A surface crowded with carboxylates poses a problem for any binder: these groups are well hydrated, and covering them costs energy unless new polar partners replace the water. The target here, the cell division suppressor YneA from Bacillus velezensis, presented such a surface to a nanobody. All structures were generated by a model, and the effects on binding were predicted from them rather than measured.

Target sequence: MAKESIIFVGLFTAILSAAILLVSCAGNDQSLSQYVKIKVQDGDTLWSLADHVAEKKHINKEDFIEWVTENNHLQTADIKPGDELILPVKKKHPAVYQLAIVN

Starting nanobody: EVQLVESGGGLVQPGGSLTLSCAASGSNISKYSVAWYRQAPGKKRELVAGITRRGIPNYMDSVKGRFTISRDNAKNSVYLQMNSLRAEDTAVYYCAAFRYGSSSRRYWGQGTLVTVSS

The two are predicted to dock like this:
């Protein structure tokens, strides 16, 4: 009678709970979600991006380049127009207004 | 903490080559990213090339294709191979070691002079 409905509700609840837990565990990546993502424009290099950010943020250029290389899992420092990069700039920081942000 | 000593500088003619070495002691260089800087007389110090802990190199535009940075963690050293040298490459070259993800201490060498002159 209602036993099949109870089993279905129980399975749905368990699946939903697992999904919530998976999202919570993925929160280890949430530290990156607080940072801006930009779309590389024609002529941009890691060096030129570092110049724009380092001066305004008082971040050493080499630290910027290393951070971007590691957190974007780059295999080479040669970035291309259209690439999307996460930068060590928080979304609420004023310097974000000078970047080609991807929402 | 890590101590760095640069070597390999000298006088070379335009078009020539030099290999700079950055030898580390007191700690394992594998823990650090390394960058080379240079400072010409009357100019600001500028970043020339860097290499991450994973070995991913990066270069300023004016040296790309001419300079090669590499690391040899077994020898506790980082190298800068400089080819096709030009007069504007004349400077004191410094290596520095640093760690990703913190406002961590940067460790500098004493510098080595490179002179490119005919």
């Amino acid at each position: 009678m209602a036993k099949e409905s109870i089993i279905f509700v129980g399975l749905f609840t368990a699946i939903l709970s697992a999904a919530i837990l998976l999202v919570s565990c993925a929160g280890n990546d949430q530290s990156l979600s607080q940072y801006v993502k930009i779309k590389v424009q024609d002529g941009d290099t890691l060096w030129s991006l570092a110049d724009h950010v380092a001066e305004k943020k008082h971040i050493n250029k080499e630290d910027f380049i290393e951070w971007v290389t590691e957190n974007n899992h780059l295999q080479t420092a040669d970035i291309k127009p259209g690439d999307e990069l996460i930068l060590p700039v928080k979304k609420k920081h004023p310097a974000v207004y000078q970047l080609a942000i991807v929402n | 903490e890590v101590q760095l000593v640069e070597s390999g500088g000298g006088l070379v003619q335009p078009g020539g080559s030099l290999t700079l070495s950055c030898a580390a002691s007191g700690s394992n260089i594998s823990k650090y990213s390394v960058a080379w800087y240079r400072q010409a007389p009357g100019k600001k110090r500028e970043l020339v090339a860097g290499i991450t802990r994973r070995g991913i190199p990066n270069y300023m535009d004016s040296v790309k294709g001419r300079f090669t940075i590499s690391r040899d963690n077994a020898k506790n050293s980082v190298y800068l191979q400089m080819n096709s040298l030009r007069a504007e490459d004349t400077a004191v070259y410094y290596c520095a070691a640093f760690r990703y993800g913190s406002s961590s201490r940067r460790y500098w060498g004493q510098g080595t002079l490179v002179t490119v002159s005919s």

Numbering ran sequentially along each chain, with no antibody scheme. The site centred on a target helix bearing Glu62, Asp63, Glu66 and Glu70, with nonpolar surface nearby from Trp47, Ile59, Ile65 and Trp67. A script chose the replacements in the binder, and each candidate was built on and compared with the best design so far, called the reference.

## Candidate 1

The first replacements were R53T+N58F+S103G. In the binder's CDR2, Arg53 had formed a salt bridge with target Glu66 and Asn58 had rested on target Ile65, while Ser103 in CDR3 had no lasting contact. Per the model, binding moved slightly upward, and this candidate became the reference.

The new Phe58 lay against target Trp47, Glu62 and Ile65, whereas Thr53 only grazed the target and Gly103 stayed free. The ring's wider coverage may have outweighed the lost salt bridge, though no replacement was tested alone.

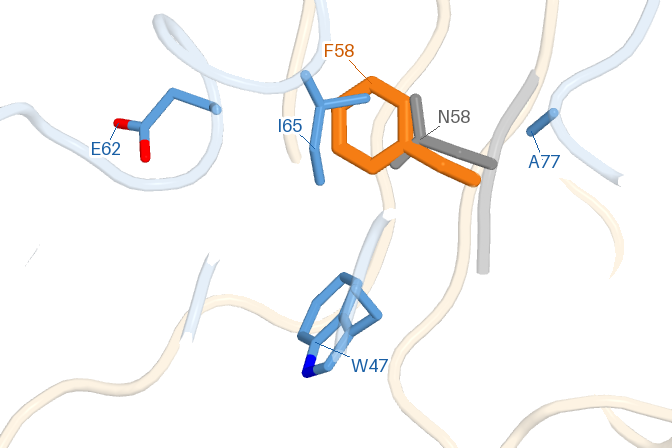
N58F is shown with the old side chain gray, the new one orange, and target Trp47, Glu62, Ile65 and Ala77 blue. Each close-up shows one of several predicted models, with close polar atoms joined by dashes; the text follows the consensus of the predictions, so the two can differ.

## Candidate 2

Y100V+R106H altered CDR3. Binder Tyr100 had touched target Asp63, Glu66 and Trp67, and binder Arg106 had paired with target Glu62 and Asp63. Following these replacements, predicted binding was greatly reduced, and the reference stood.

The model could not place this binder reliably. Valine lacks tyrosine's reach and histidine is mostly uncharged at neutral pH, so lost packing and lost charge were both plausible causes.

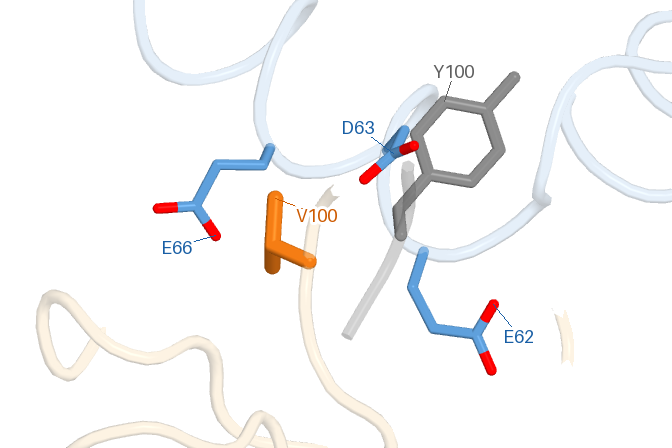
Y100V is shown near target Glu62, Asp63 and Glu66, with the old binder laid onto the new pose.

## Candidate 3

In T53R+F98S, binder Thr53 had only brushed target Glu66 and Glu70, and Phe98 in CDR3 had leaned on target Glu62. Upon these replacements, the complex was predicted to form far more readily, giving a new reference.

Binder Ser98 hydrogen-bonded to target Asp63, and Arg53 regained its salt bridge to target Glu66. Binder Tyr100 now reached target Ile59, although Arg106 lost its pairing with target Asp63. Trading a nonpolar ring for a small hydroxyl probably suited the carboxylates, but its share could not be separated from the arginine's.

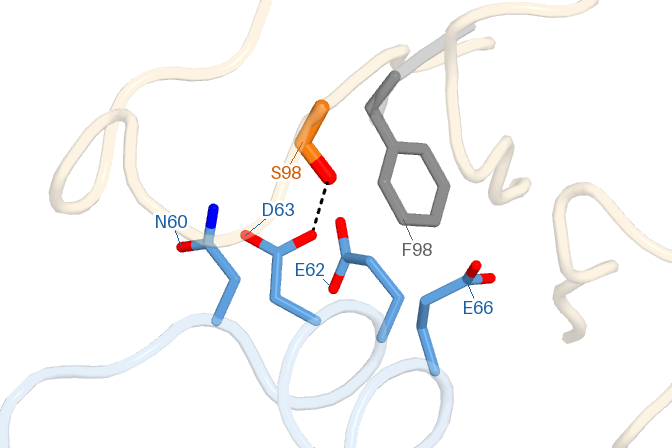
F98S is shown among target Asn60, Glu62, Asp63 and Glu66.

## Candidate 4

Next came R53T+F58A+Y100I. Binder Arg53 had paired with target Glu66, Phe58 had covered target Trp47, Glu62 and Ile65, and Tyr100 had covered target Ile59, Asp63 and Trp67. So modified, the binder was expected to bind less readily, and the reference was kept.

Binder Thr53 hydrogen-bonded to target Glu66, but Ala58 retained only target Ile65, and Ile100 no longer reached target Ile59. Reduced coverage of both nonpolar patches was a likely cause.

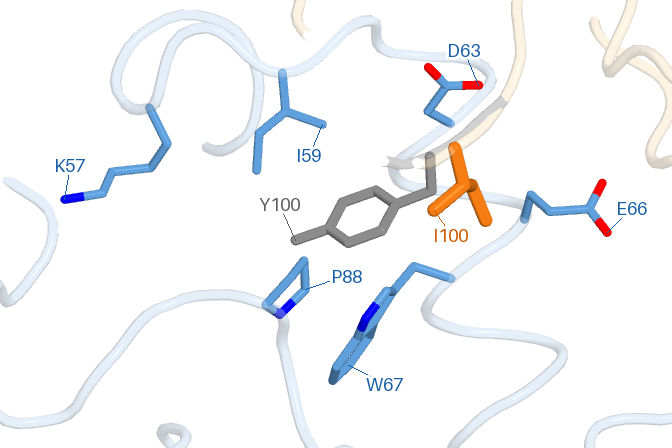
Y100I is shown with target Ile59, Asp63, Glu66, Trp67 and Pro88.

## Candidate 5

I56R+Y59V+R99H+S104N spanned two loops. Binder Ile56 had sat against target Thr69, Thr76 and Ala77, and Ser104 had hydrogen-bonded to target His58 and Asn60. Binder Tyr59 and Arg99 had made only marginal contact. With this variant adopted, the binder was predicted to bind far more loosely, so it was dropped.

No dependable pose emerged. One possibility was that arginine fitted poorly on the uncharged patch under position 56, despite the acidic residues nearby.

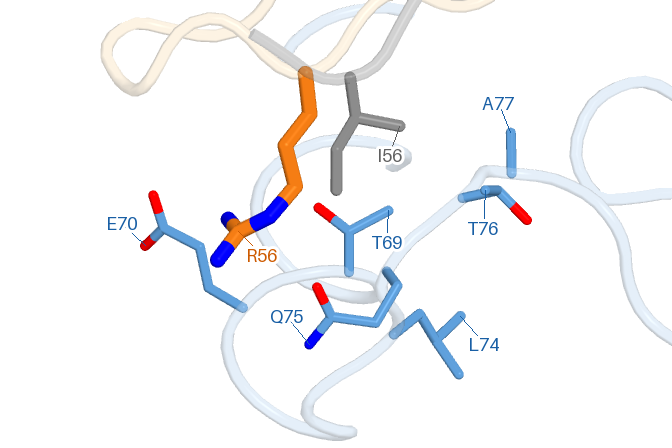
I56R is shown beside target Thr69, Glu70 and Leu74 to Ala77.

## Candidate 6

F58Y+S98K+Y100M changed the binder's rings on target Trp47 and Trp67, along with the serine bonded to target Asp63. Carrying these replacements, the binder formed a modelled interaction that roughly matched that of the reference, which stayed.

Binder Lys98 made a salt bridge with target Asp63, and Tyr58 kept target Trp47 and Ile65, but Met100 gave up target Ile59 and Trp67. The new charge pair may have offset the lost packing. Position 98 evidently had room for a long, flexible cation.

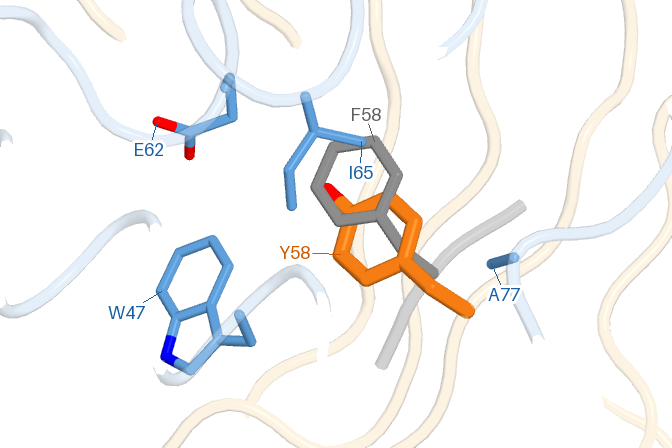
F58Y is shown with target Trp47, Glu62, Ile65 and Ala77.

## Candidate 7

In F58M+S98P+G103Y, binder Phe58 had covered the patch around target Trp47, Ser98 had bonded to target Asp63, and Gly103 had had no steady partner. Computed binding moved sharply downward, leaving the reference in place.

The pose shifted. Binder Tyr103 found target Glu55 and His58 to Asn60, but Pro98 could not donate a hydrogen bond, framework Tyr37 lost target Glu62, and Arg106 came near the like charge of target Lys61. The added contacts apparently did not repay the disruption at the centre.

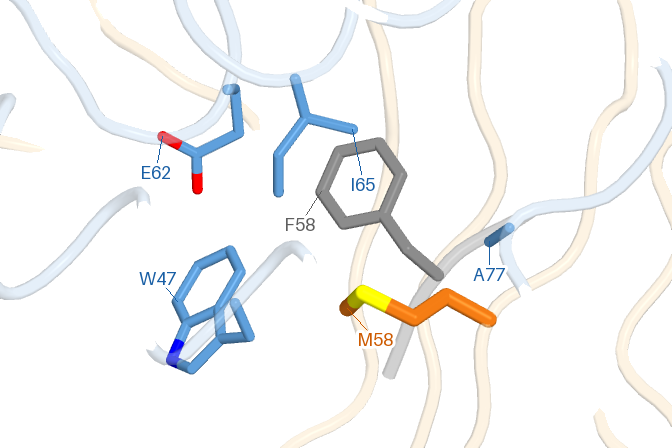
F58M is shown against target Trp47, Glu62, Ile65 and Ala77.

## Candidate 8

F58L+S98F+S104G replaced the binder's ring on target Trp47 and two serines, one bonded to target Asp63 and the other to target His58 and Asn60. Following this change, modelled binding was much reduced, and the candidate was set aside.

Its placement was uncertain. Phe98 had been compatible with a defined pose in earlier binders, so the combined loss of two hydroxyls and the ring at 58 seemed a likelier cause than that residue alone.

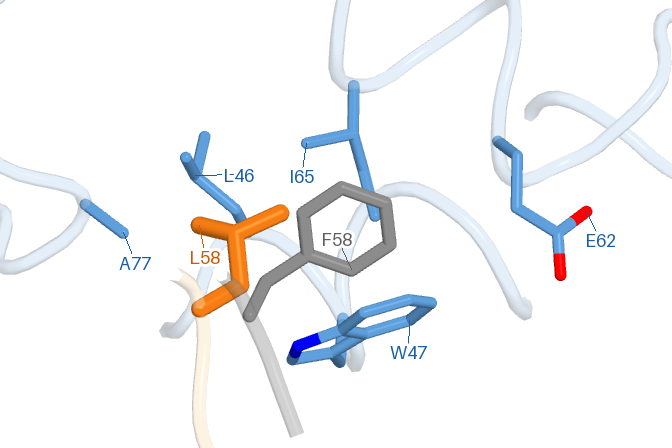
F58L is shown near target Leu46, Trp47, Glu62, Ile65 and Ala77.

## Candidate 9

I56H+F58M+Y59A lay within CDR2. Binder Ile56 and Phe58 had covered the patches around target Thr76 and Trp47, and Tyr59 had skimmed the latter. Upon these replacements, the complex was expected to form far less readily, and the reference remained.

The model settled on no clear arrangement. Changing two neighbouring hydrophobic contacts together may have removed much of this loop's grip.

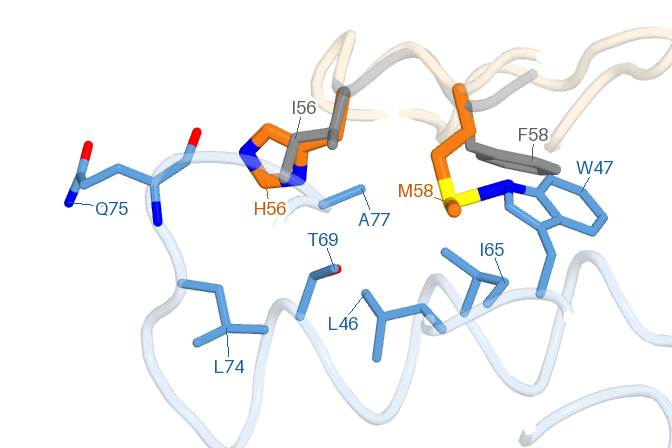
I56H+F58M is shown near target Trp47, Ile65, Thr69 and Ala77, with the old binder laid onto the new pose.

## Candidate 10

In T52Y+R53H+Y59S, binder Thr52 and Arg53 had both pressed on target Glu66, while Tyr59 had hardly met the target. The altered binder was predicted to bind far less readily and was not carried forward.

No trustworthy contacts could be read. A tyrosine at 52 may have been too bulky so close to the helix, and histidine was unlikely to preserve the salt bridge.

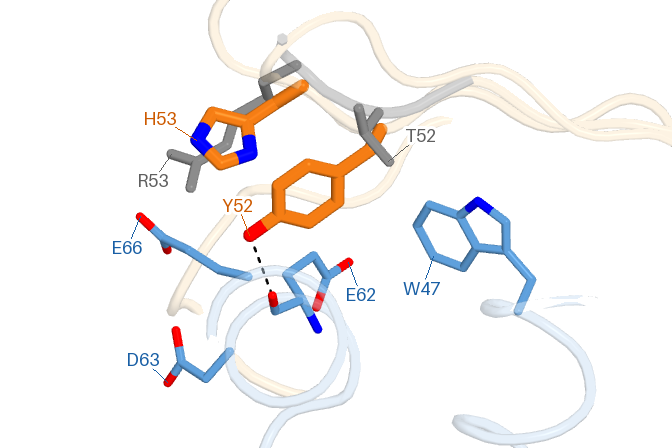
T52Y+R53H is shown near target Trp47, Glu62, Asp63 and Glu66, with the old binder superposed on the new pose.

## Candidate 11

R53N+I56N changed the binder's arginine at target Glu66 and its isoleucine on target Thr69, Thr76 and Ala77. Once both asparagines were in place, the binder bound far more loosely in the model, and the reference held.

The pose was unresolved. Since position 53 had done without a charge in the first candidate, suspicion fell on the polar amide at 56, although the pair did not isolate it.

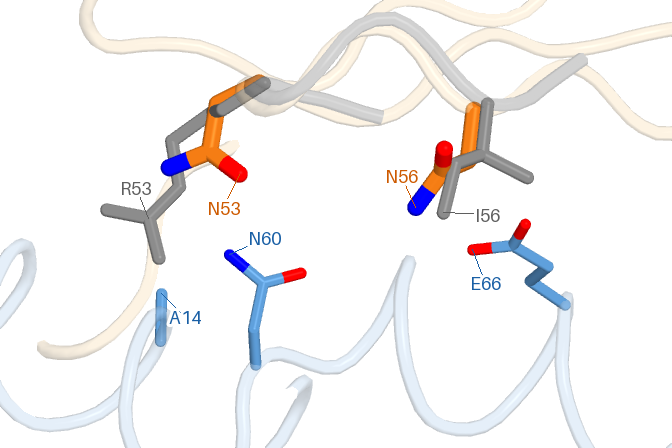
R53N+I56N is shown with target Ala14, Asn60 and Glu66, the old binder overlaid on the new pose.

## Candidate 12

In Y59E+S98Y+Y100H, binder Tyr59 had been peripheral, Ser98 had bonded to target Asp63, and Tyr100 had lain across target Ile59, Asp63 and Trp67. Carrying these replacements, the binder made a predicted interaction far weaker than that of the reference, and it was discarded.

The model gave no firm geometry. Crowding at 98, a smaller and more polar ring at 100, and extra negative charge near an acidic site could each have contributed.

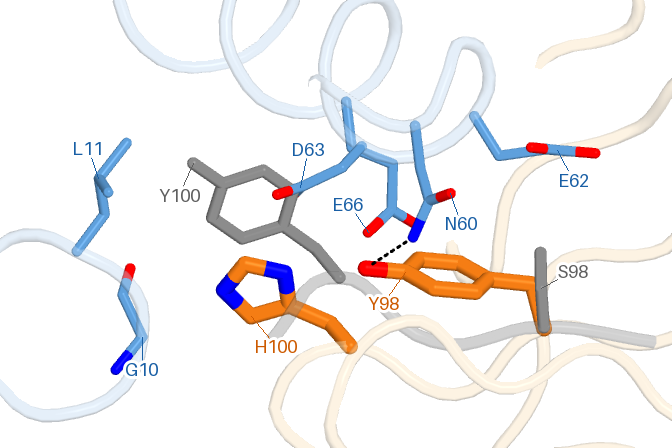
S98Y+Y100H is shown near target Asn60, Glu62, Asp63 and Glu66, with the old binder laid onto the new pose.

## Candidate 13

R53T+S104G+R106D involved the binder's arginines paired with target Glu66 and Glu62, and its serine bonded to target His58 and Asn60. Per the model, binding moved steeply downward, so the reference was retained.

No reliable complex resulted. Repulsion was a reasonable suspect, because two positive charges were removed and a carboxylate was placed where it would face target Glu62.

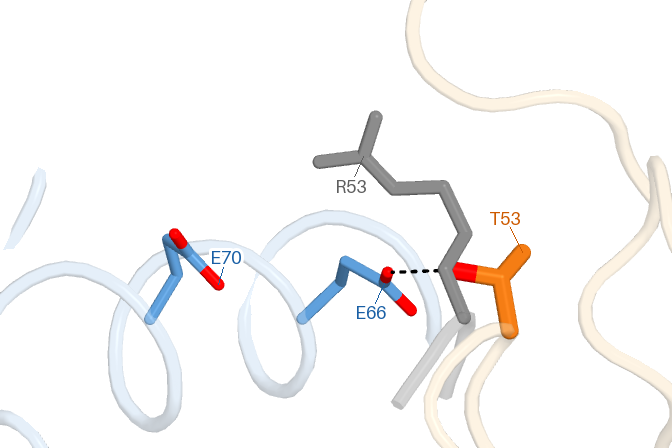
R53T is shown beside target Glu66 and Glu70.

## Candidate 14

N28S+S33V+R53T+S104M reached all three loops. In CDR1, Asn28 had had no stable contact and Ser33 had grazed the acidic helix. Binder Arg53 had paired with target Glu66, and Ser104 had bonded to target His58 and Asn60. Following these replacements, predicted binding was enhanced, and the candidate became the reference.

Binder Val33 fitted against target Glu62 and Glu66, Met104 lay along target His58, Ile59 and Asn60, and Thr53 held target Glu66 through backbone and side-chain hydrogen bonds. The added packing probably contributed, since even glutamate offers a nonpolar stem when its charged tip has a partner.

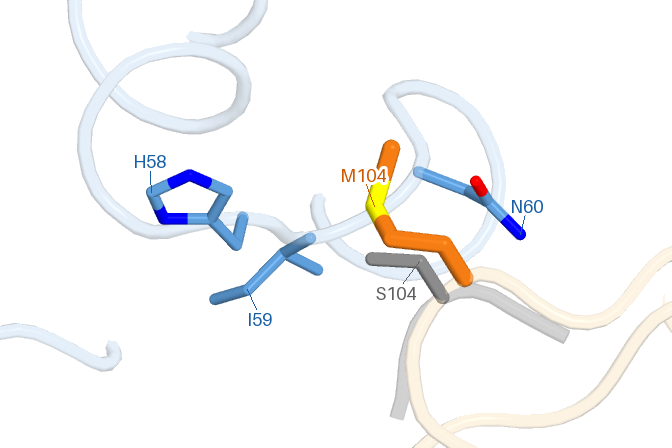
S104M is shown along target His58, Ile59 and Asn60.

## Candidate 15

In R54K+Y100F+R105K, binder Arg54 had paired with target Glu70 and bonded to the backbone of target Thr69 and Leu74. Binder Tyr100 had covered target Ile59, Asp63 and Trp67, and Arg105 had just reached target Asn60. Upon these replacements, the modelled complex formed slightly more readily, and all three were carried forward.

Binder Lys54 kept only the salt bridge, Phe100 added target Pro88 to the ring's contacts, and the Lys105 backbone bonded to target Asn60. These small gains may have narrowly exceeded the lost hydrogen bonds.

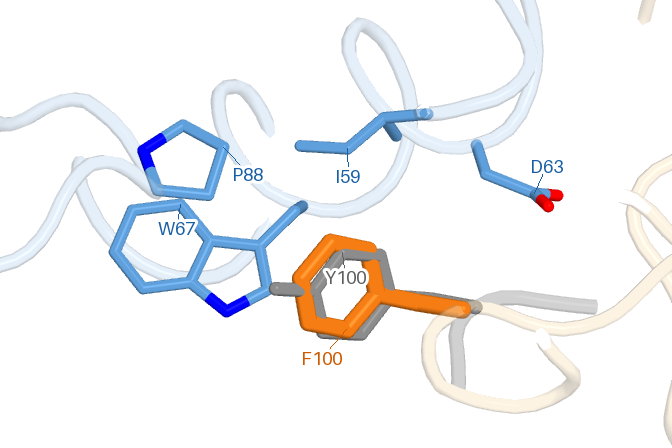
Y100F is shown among target Ile59, Asp63, Trp67 and Pro88.

## Candidate 16

In T53S+K54R+F100M, binder Thr53 had held target Glu66, Lys54 had paired with target Glu70, and Phe100 had touched target Ile59, Asp63, Trp67 and Pro88. So changed, the binder was expected to bind less readily, and the reference stood.

Binder Ser53 kept the hydrogen bonds but lost the packing, and Arg54 recovered its bonds to the target backbone. Met100 touched only target Glu66 and Trp67. Thinner packing was the likely cost; when methionine was tolerated there in candidate 6, a new salt bridge had come with it.

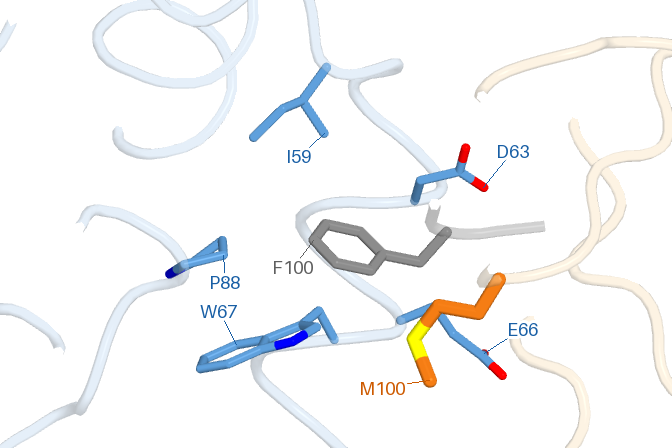
F100M is shown with target Ile59, Asp63, Glu66, Trp67 and Pro88.

## The design and the site

Candidate 15 was the best overall, with a confidently modelled interface and far better predicted binding than the start. It carried N28S+S33V+R53T+R54K+N58F+F98S+Y100F+S103G+S104M+R105K.

Final nanobody: EVQLVESGGGLVQPGGSLTLSCAASGSSISKYVVAWYRQAPGKKRELVAGITTKGIPFYMDSVKGRFTISRDNAKNSVYLQMNSLRAEDTAVYYCAASRFGSGMKRYWGQGTLVTVSS

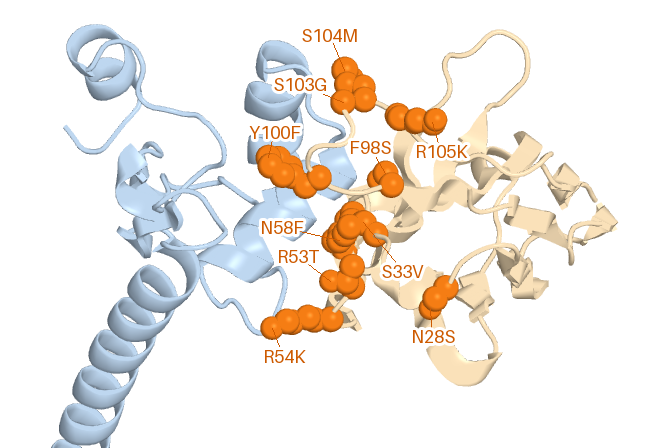
The whole final complex is shown with the target pale blue, the binder pale orange, and side chains that differ from the start as orange spheres.

Because replacements always came in groups, the preferences at single positions remained inferences. The predictions favored a polar partner for each central carboxylate: binder Tyr37 and Arg106 for target Glu62, Ser98 for target Asp63, threonine or arginine at 53 for target Glu66, and lysine or arginine at 54 for target Glu70.

Around these, they favored nonpolar cover: an aromatic ring at binder position 58 over target Trp47 and Ile65, supported by framework Leu47 and Met60, another ring at 100 over target Ile59 and Trp67, and isoleucine at 56 against target Thr69 and Gln75 to Ala77. Binder Val33 and Met104 extended that packing.

The changes to avoid, as they appeared in candidates with weaker predicted binding, were polar or charged residues at binder position 56, loss of the ring at 58 or 100, an aromatic residue or proline at 98, bulk at 52, glycine at 104, and removal or reversal of the positive charge at 106.